Biochemist: How does the starting nanobody sit on its target, the X polypeptide of Escherichia coli?

Target: MKKWMLAICLMFINEICHATDCFDLAGRDYKIDPDLLRAISWKESRYRVNAIGINPVTGYGSGLMQVDSQHFNELARYGIKPEHLTTDPCMNIYTGAYYLAIAFKKWGVSWEAVGAYNAGFRKTERQNQRRLAYASDVYRIYTGIKSSKGIRIPATKKSLPEINSVQNN

Starting design: QVQLVESGGGLVQPGGSLRLSCAASGFTFSDYYMIWVRQAPGKGPEWIAYINSGGSTYRDDSTKGRFTISRDNAKNTLYLQMTSLKPEDTALYYCARGIGLPGDLKYRGPGTQVTVSS

Predicted complex (target, then binder):
Amino acid sequence: MKKWMLAICLMFINEICHATDCFDLAGRDYKIDPDLLRAISWKESRYRVNAIGINPVTGYGSGLMQVDSQHFNELARYGIKPEHLTTDPCMNIYTGAYYLAIAFKKWGVSWEAVGAYNAGFRKTERQNQRRLAYASDVYRIYTGIKSSKGIRIPATKKSLPEINSVQNN
Amino acid sequence: QVQLVESGGGLVQPGGSLRLSCAASGFTFSDYYMIWVRQAPGKGPEWIAYINSGGSTYRDDSTKGRFTISRDNAKNTLYLQMTSLKPEDTALYYCARGIGLPGDLKYRGPGTQVTVSS
Repeated sequence: MKKWMLAICLMFINEICHATDCFDLAGRDYKIDPDLLRAISWKESRYRVNAIGINPVTGYGSGLMQVDSQHFNELARYGIKPEHLTTDPCMNIYTGAYYLAIAFKKWGVSWEAVGAYNAGFRKTERQNQRRLAYASDVYRIYTGIKSSKGIRIPATKKSLPEINSVQNN
Repeated sequence: QVQLVESGGGLVQPGGSLRLSCAASGFTFSDYYMIWVRQAPGKGPEWIAYINSGGSTYRDDSTKGRFTISRDNAKNTLYLQMTSLKPEDTALYYCARGIGLPGDLKYRGPGTQVTVSS
């Protein structure tokens, strides 16, 4: 087999890898660290594009970022249909990033706001514990992603703080 | 800096056609979803259609296929072909970078006016 035919096969593999850059694009547009979006997607769906997560209180979550069905009426006004949230991974990631950005606008860039992505904004002790548990899980995944790239977690405002700084702990 | 500049609007009679253009600069156009949005006086923004980086399109059923979104990545240009225009299509039409969520409207152009009137 000729060596340049092997190189052509490797070029096709590289093109497939480029199709997964939607975390980077959504992160750039929403000014969110793309690896935080990756960590949330792993926590929510284990990167499964077609995941459905049942929530007996709010309905269900859809796709990579587990976009909650409570948002579907708002999303429909912007042309985003529920079936696309399980078939278009970029649309799902952009939609999840939008709701995380709302949490950051409400509560600042913080691990408490990351917890609100899952457990909402209600200020009860139960919801506080849910937000902390979720944020702790996402933080562990996030630091794992950074460590796999040889990156230390920065201490600046442009990065999320360590979990111990999220709150009234 | 992200810049989007729309053109091709104007006054047209009911049943007529227009082709809107949106010239993009300041970002890698081919990487992004692009969207057409309209806003009539006294109403909120109404998305019309968006197109992903690969050219797949998603449209609101309210236009009943009368409007077609397309892009030319080589020219950094987004298009909206409108046909069978009705008076209720009268609005300011603008393009935006994104999938149509409210936050996407901060990356938009100033718009081009379409007026459908006899």

Structural biologist: All structures and binding outcomes here are computed, not measured. Numbering is sequential along each chain. The binder's CDR3 loop lays Ile99, Leu101 and Pro102 on a hydrophobic patch formed by target Tyr78, Ile80, Met91, Tyr94 and Tyr98. Binder Trp47, Tyr50 and Tyr58 add aromatic packing, while Asp61 and Arg97 form salt bridges to target Lys81 and Asp29.

Biochemist: What do Tyr33Phe, Ile99Phe and Leu101Ala do together?

Structural biologist: Tyr33 hydrogen-bonds to target Asp88, and the other two rest on the patch. The combination is a predicted loss. The binder sits differently, with Phe99 making broad contact, but the Asp88 bond disappears and Ala101 only grazes target Tyr98. No single mutation can be blamed.

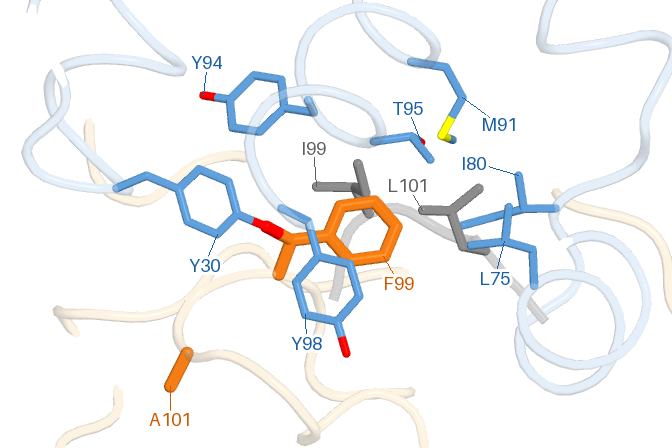
Ile99Phe and Leu101Ala near target Ile80, Tyr94 and Tyr98, with old side chains gray, new ones orange and target residues blue. Here and below, any dashes link polar atoms that lie close in one sampled model; a bond that most other predictions lack is treated as absent in the text.

Biochemist: And Gly100Met, again on the starting design?

Structural biologist: Gly100 just brushes target Tyr78. The mutant is a poorer predicted binder. Methionine rests against that ring, but binder Tyr50 leaves target Met91, perhaps an unfavorable exchange.

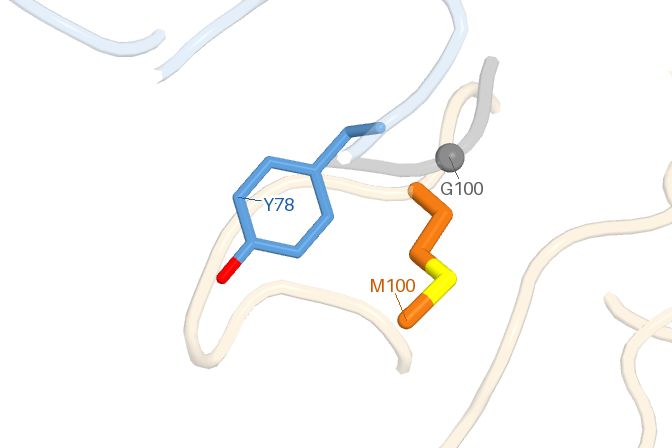
Gly100Met beside target Tyr78.

Biochemist: What about Tyr33Gly, in CDR1?

Structural biologist: Besides bonding to target Asp88, Tyr33 touches target Cys90. Removing it brings a predicted gain and a new running best. Glycine makes no lasting contact, but binder Tyr58, Leu101 and Tyr107 gain packing against target Asp88, Thr95 and Asp29, respectively. Losing the bulky ring may let them settle closer.

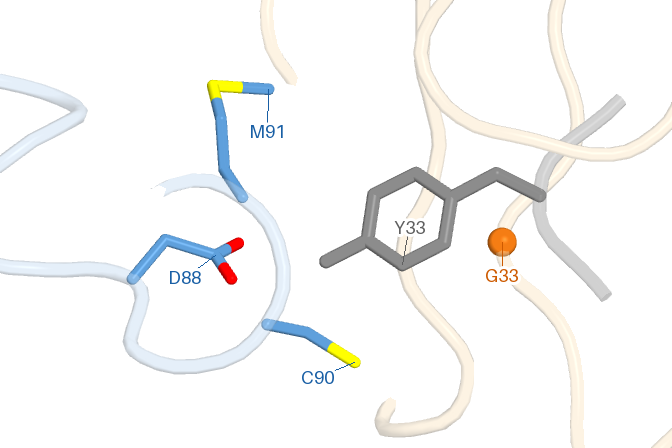
Tyr33Gly near target Asp88, Cys90 and Met91.

Biochemist: What follows from Gly33Pro, Ile99Phe and Asp104Leu?

Structural biologist: Gly33 has no partner, Ile99 touches target Met91 and Tyr94, and Asp104 skims target Tyr30 and Tyr94. This is a better predicted binder, and all three mutations enter the running best. Pro33 and Phe99 reach target Cys90, Leu104 lies against target Asp29, Tyr30 and Tyr94, and binder Tyr50 hydrogen-bonds to target Asp88. Leucine plausibly suits those rings and the nearby acid better than aspartate, though this trial cannot apportion credit.

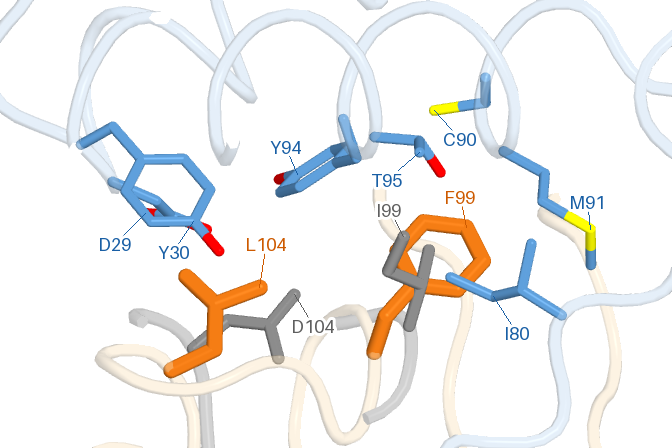
Ile99Phe and Asp104Leu near target Asp29, Tyr30, Cys90 and Tyr94.

Biochemist: How do Tyr58Thr, Pro102Tyr and Tyr107Lys fare?

Structural biologist: Tyr58 contacts target His84 and Met91, and Tyr107 target Asp29. Pro102 sits against target Tyr78 and Tyr98, its backbone hydrogen-bonded to target Tyr30. The predicted loss is large. The binder shifts: Thr58 bonds to target Asp88, Tyr102 moves to target Tyr30, and Lys107 finds no stable partner. Lost packing at several sites may add up.

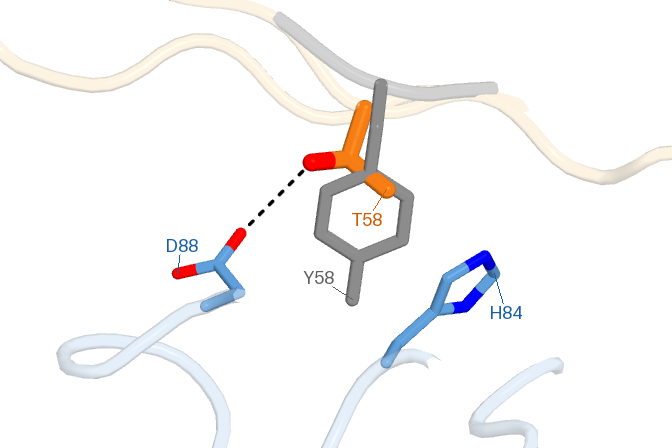
Tyr58Thr near target His84 and Asp88.

Biochemist: And Leu104Pro?

Structural biologist: Leucine spans target Asp29, Tyr30 and Tyr94. Proline makes a poorer predicted binder. It touches target Tyr30 and Lys31 instead, suggesting that leucine's reach matters.

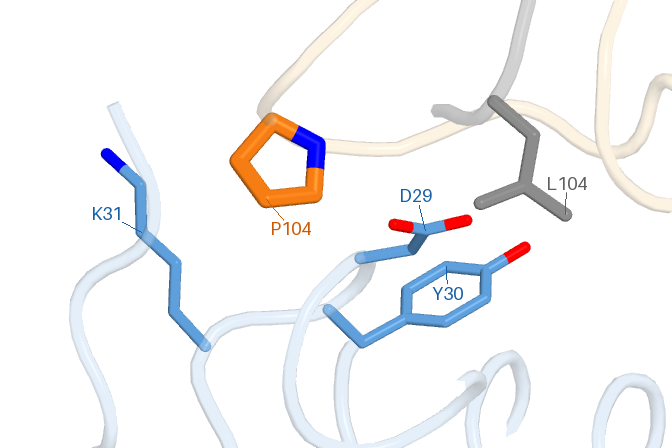
Leu104Pro near target Asp29, Tyr30 and Lys31.

Biochemist: What does Ser56Asn do in CDR2?

Structural biologist: Ser56 has no persistent target contact. Predicted binding is essentially unchanged, so the running best keeps serine. Asparagine finds no partner either, which probably explains the tie.

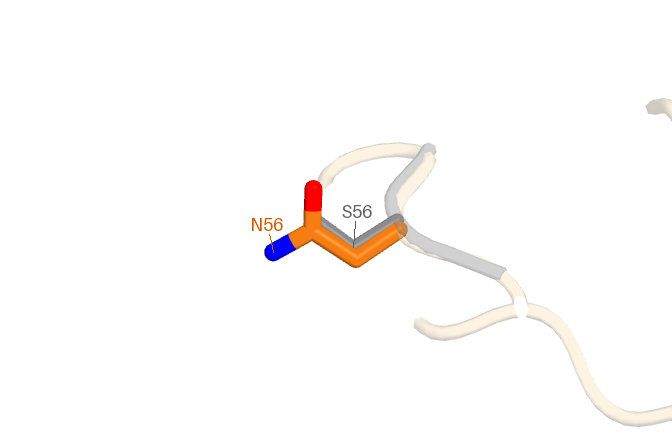
Ser56Asn, with no target residue close enough to draw.

Biochemist: What about Ser56Lys, Gly100Ile and Leu104Pro?

Structural biologist: Ser56 is free, Gly100 grazes target Tyr78, and Leu104 covers target Asp29, Tyr30 and Tyr94. Together the mutations give a predicted loss. Lys56 stays free, Ile100 reaches target Ile80, Thr95 and Tyr98, and Pro104 retains only Tyr30. The binder moves, taking its Tyr50 off target Asp88 and Met91, which may outweigh the new packing.

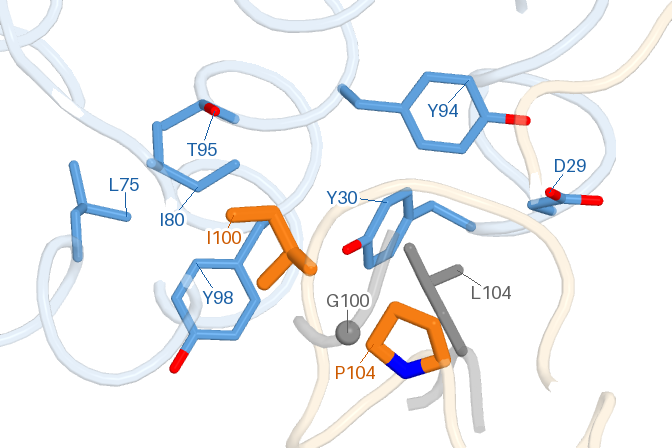
Gly100Ile and Leu104Pro near target Tyr30, Ile80, Thr95 and Tyr98.

Biochemist: And Ser56Asn, Gly100Leu and Leu104Lys?

Structural biologist: The same residues and contacts are at stake. The result is a far poorer predicted binder. In a shifted pose, Asn56 remains free, Leu100 meets target Asp29 and Tyr30, and Lys104 approaches target Lys105. Charge repulsion and the missing Leu104 packing could both contribute.

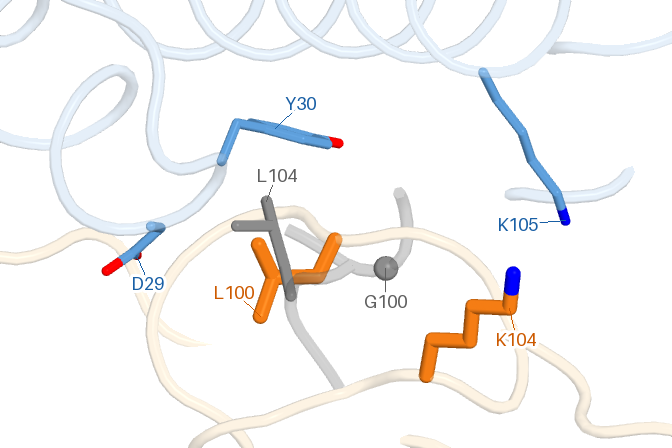
Leu104Lys and Gly100Leu near target Asp29, Tyr30 and Lys105.

Biochemist: What happens with the reversion Phe99Ile?

Structural biologist: Phe99 lies on target Cys90, Met91 and Tyr94. The prediction stays about level, and phenylalanine is retained. Isoleucine contacts target Ile80, Tyr94 and Thr95, so either hydrophobic residue seems adequate. The earlier joint gain therefore probably owes more to binder positions 33 or 104.

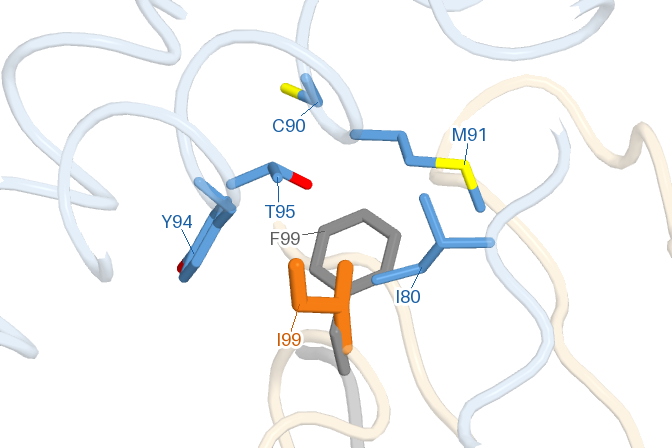
Phe99Ile near target Ile80, Cys90, Met91, Tyr94 and Thr95.

Biochemist: How about Lys106Trp in CDR3?

Structural biologist: Lys106 sits near a like charge, target Lys31. Replacing it is a predicted loss. Tryptophan removes that pairing but makes no steady contact, while binder Leu101 leaves target Tyr94 and binder Pro102 loses its backbone bond. The cost may be indirect, through loop shape.

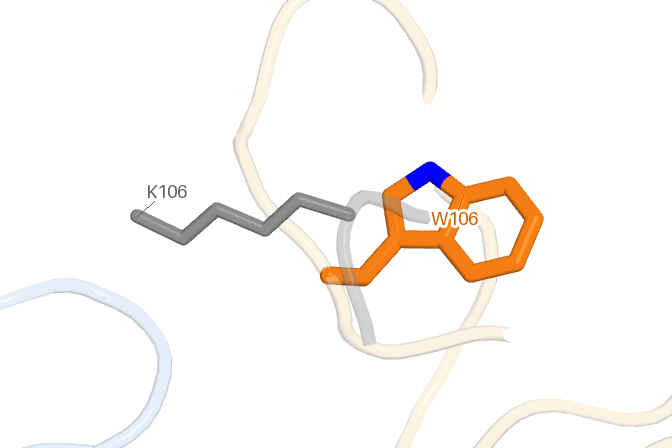
Lys106Trp, with no target residue near enough to show.

Biochemist: And Leu101Trp?

Structural biologist: Leu101 nestles among target Tyr78, Ile80, Tyr94 and Tyr98. A large predicted loss follows. Tryptophan packs into the patch and even hydrogen-bonds to target Tyr98, but binder Pro102 loses that ring and its backbone bond. The large indole may crowd its neighbor, though contacts alone hardly explain the size of the drop.

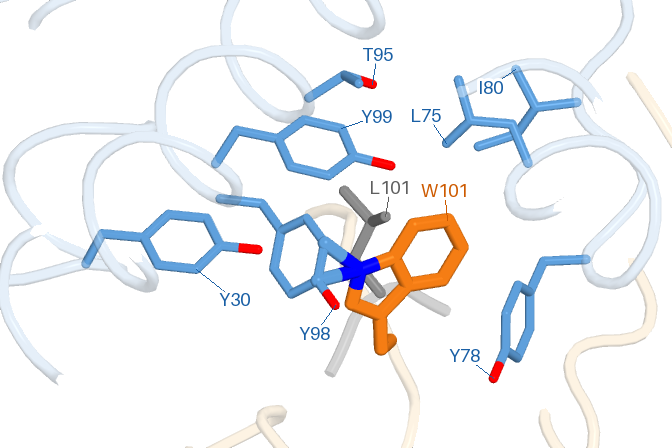
Leu101Trp near target Leu75, Tyr78, Ile80 and Tyr98.

Biochemist: What do Tyr50Thr, Phe99Met and Pro102Val do?

Structural biologist: Tyr50 engages target Asp88 and Met91, Phe99 target Cys90, Met91 and Tyr94, and Pro102 target Tyr30, Tyr78 and Tyr98. This design is a much poorer predicted binder. Met99 preserves phenylalanine's contacts, but Thr50 loses touch and Val102 keeps only Tyr78, making those two the likelier causes.

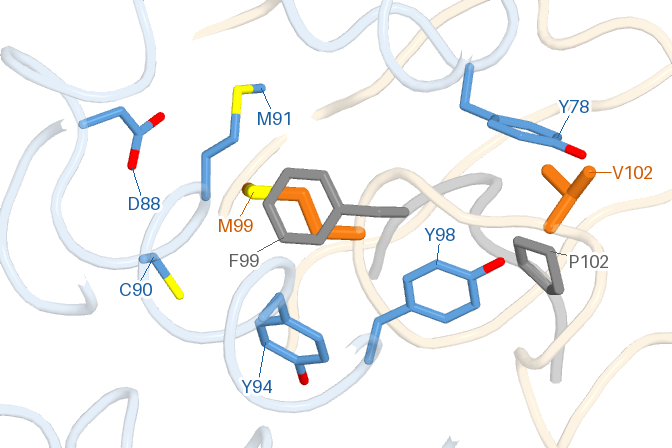
Phe99Met and Pro102Val near target Tyr78, Met91, Tyr94 and Tyr98.

Biochemist: How does Leu104Met compare?

Structural biologist: Leucine rests on target Asp29, Tyr30 and Tyr94. The swap gives a predicted loss. Methionine touches target Tyr30 and Tyr98 as the binder shifts, suggesting that leucine's branched shape matters beyond its hydrophobicity.

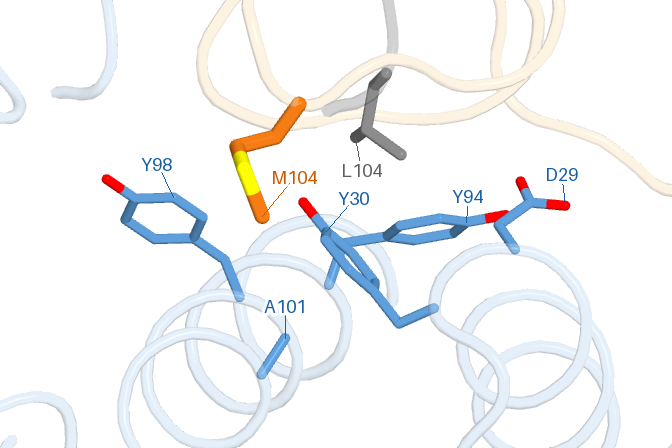
Leu104Met near target Asp29, Tyr30, Tyr94 and Tyr98.

Biochemist: And Pro102Tyr alone?

Structural biologist: Proline lies against target Tyr78 and Tyr98, with its backbone bonded to target Tyr30. Tyrosine produces a large predicted loss. It scarcely meets Tyr78 or Tyr98, and the pose moves. Proline's compact, rigid ring probably shapes the loop to fit, and its removal could account for much of the earlier loss alongside Tyr58Thr and Tyr107Lys.

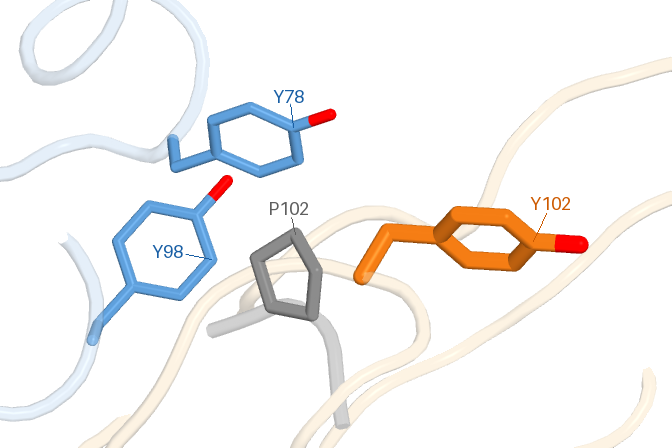
Pro102Tyr near target Tyr78 and Tyr98.

Biochemist: What about Leu101Phe?

Structural biologist: Leucine contacts target Tyr78, Ile80, Tyr94 and Tyr98. The mutant is a better predicted binder and becomes the running best. Phe101 trades target Tyr94 for Leu75 and Thr95. Binder Pro102 loses its backbone bond, as with tryptophan, but here stays on target Tyr98. Phenylalanine seems to fill the patch more fully without crowding.

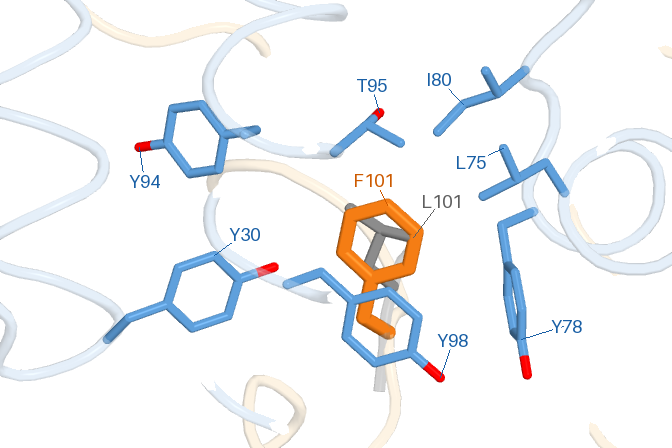
Leu101Phe near target Leu75, Tyr78, Ile80, Thr95 and Tyr98.

Biochemist: Which design is best overall?

Structural biologist: That one, carrying Tyr33Pro, Ile99Phe, Leu101Phe and Asp104Leu. It is a far better predicted binder than the start, with a confidently modelled interface.

Final design: QVQLVESGGGLVQPGGSLRLSCAASGFTFSDYPMIWVRQAPGKGPEWIAYINSGGSTYRDDSTKGRFTISRDNAKNTLYLQMTSLKPEDTALYYCARGFGFPGLLKYRGPGTQVTVSS

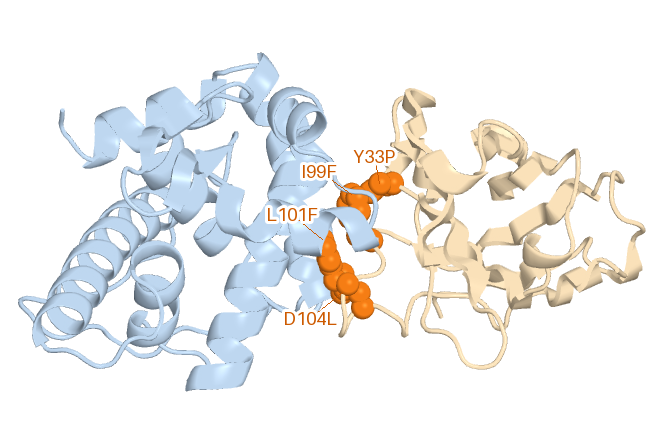
The final complex, with the target pale blue, the binder pale orange and side chains that differ from the start as orange spheres.

Biochemist: So what does this target want from a binder?

Structural biologist: The predictions favor a closely fitted, hydrophobic CDR3: phenylalanine or isoleucine at 99 against target Tyr94, phenylalanine at 101 and proline at 102 against target Tyr78 and Tyr98, and leucine at 104 beside target Asp29 and Tyr30. Binder position 33 does well with a small residue, glycine or proline. The best design also retains Tyr50 bonded to target Asp88, the packing of binder Trp47 and Tyr58, and both salt bridges, although no trial isolates these.

The predictions disfavor bulk at binder position 100, tryptophan at 101 or 106, tyrosine at 102, and proline, methionine or probably a charge at 104. Extra contacts seem to help only when the neighboring residues stay seated.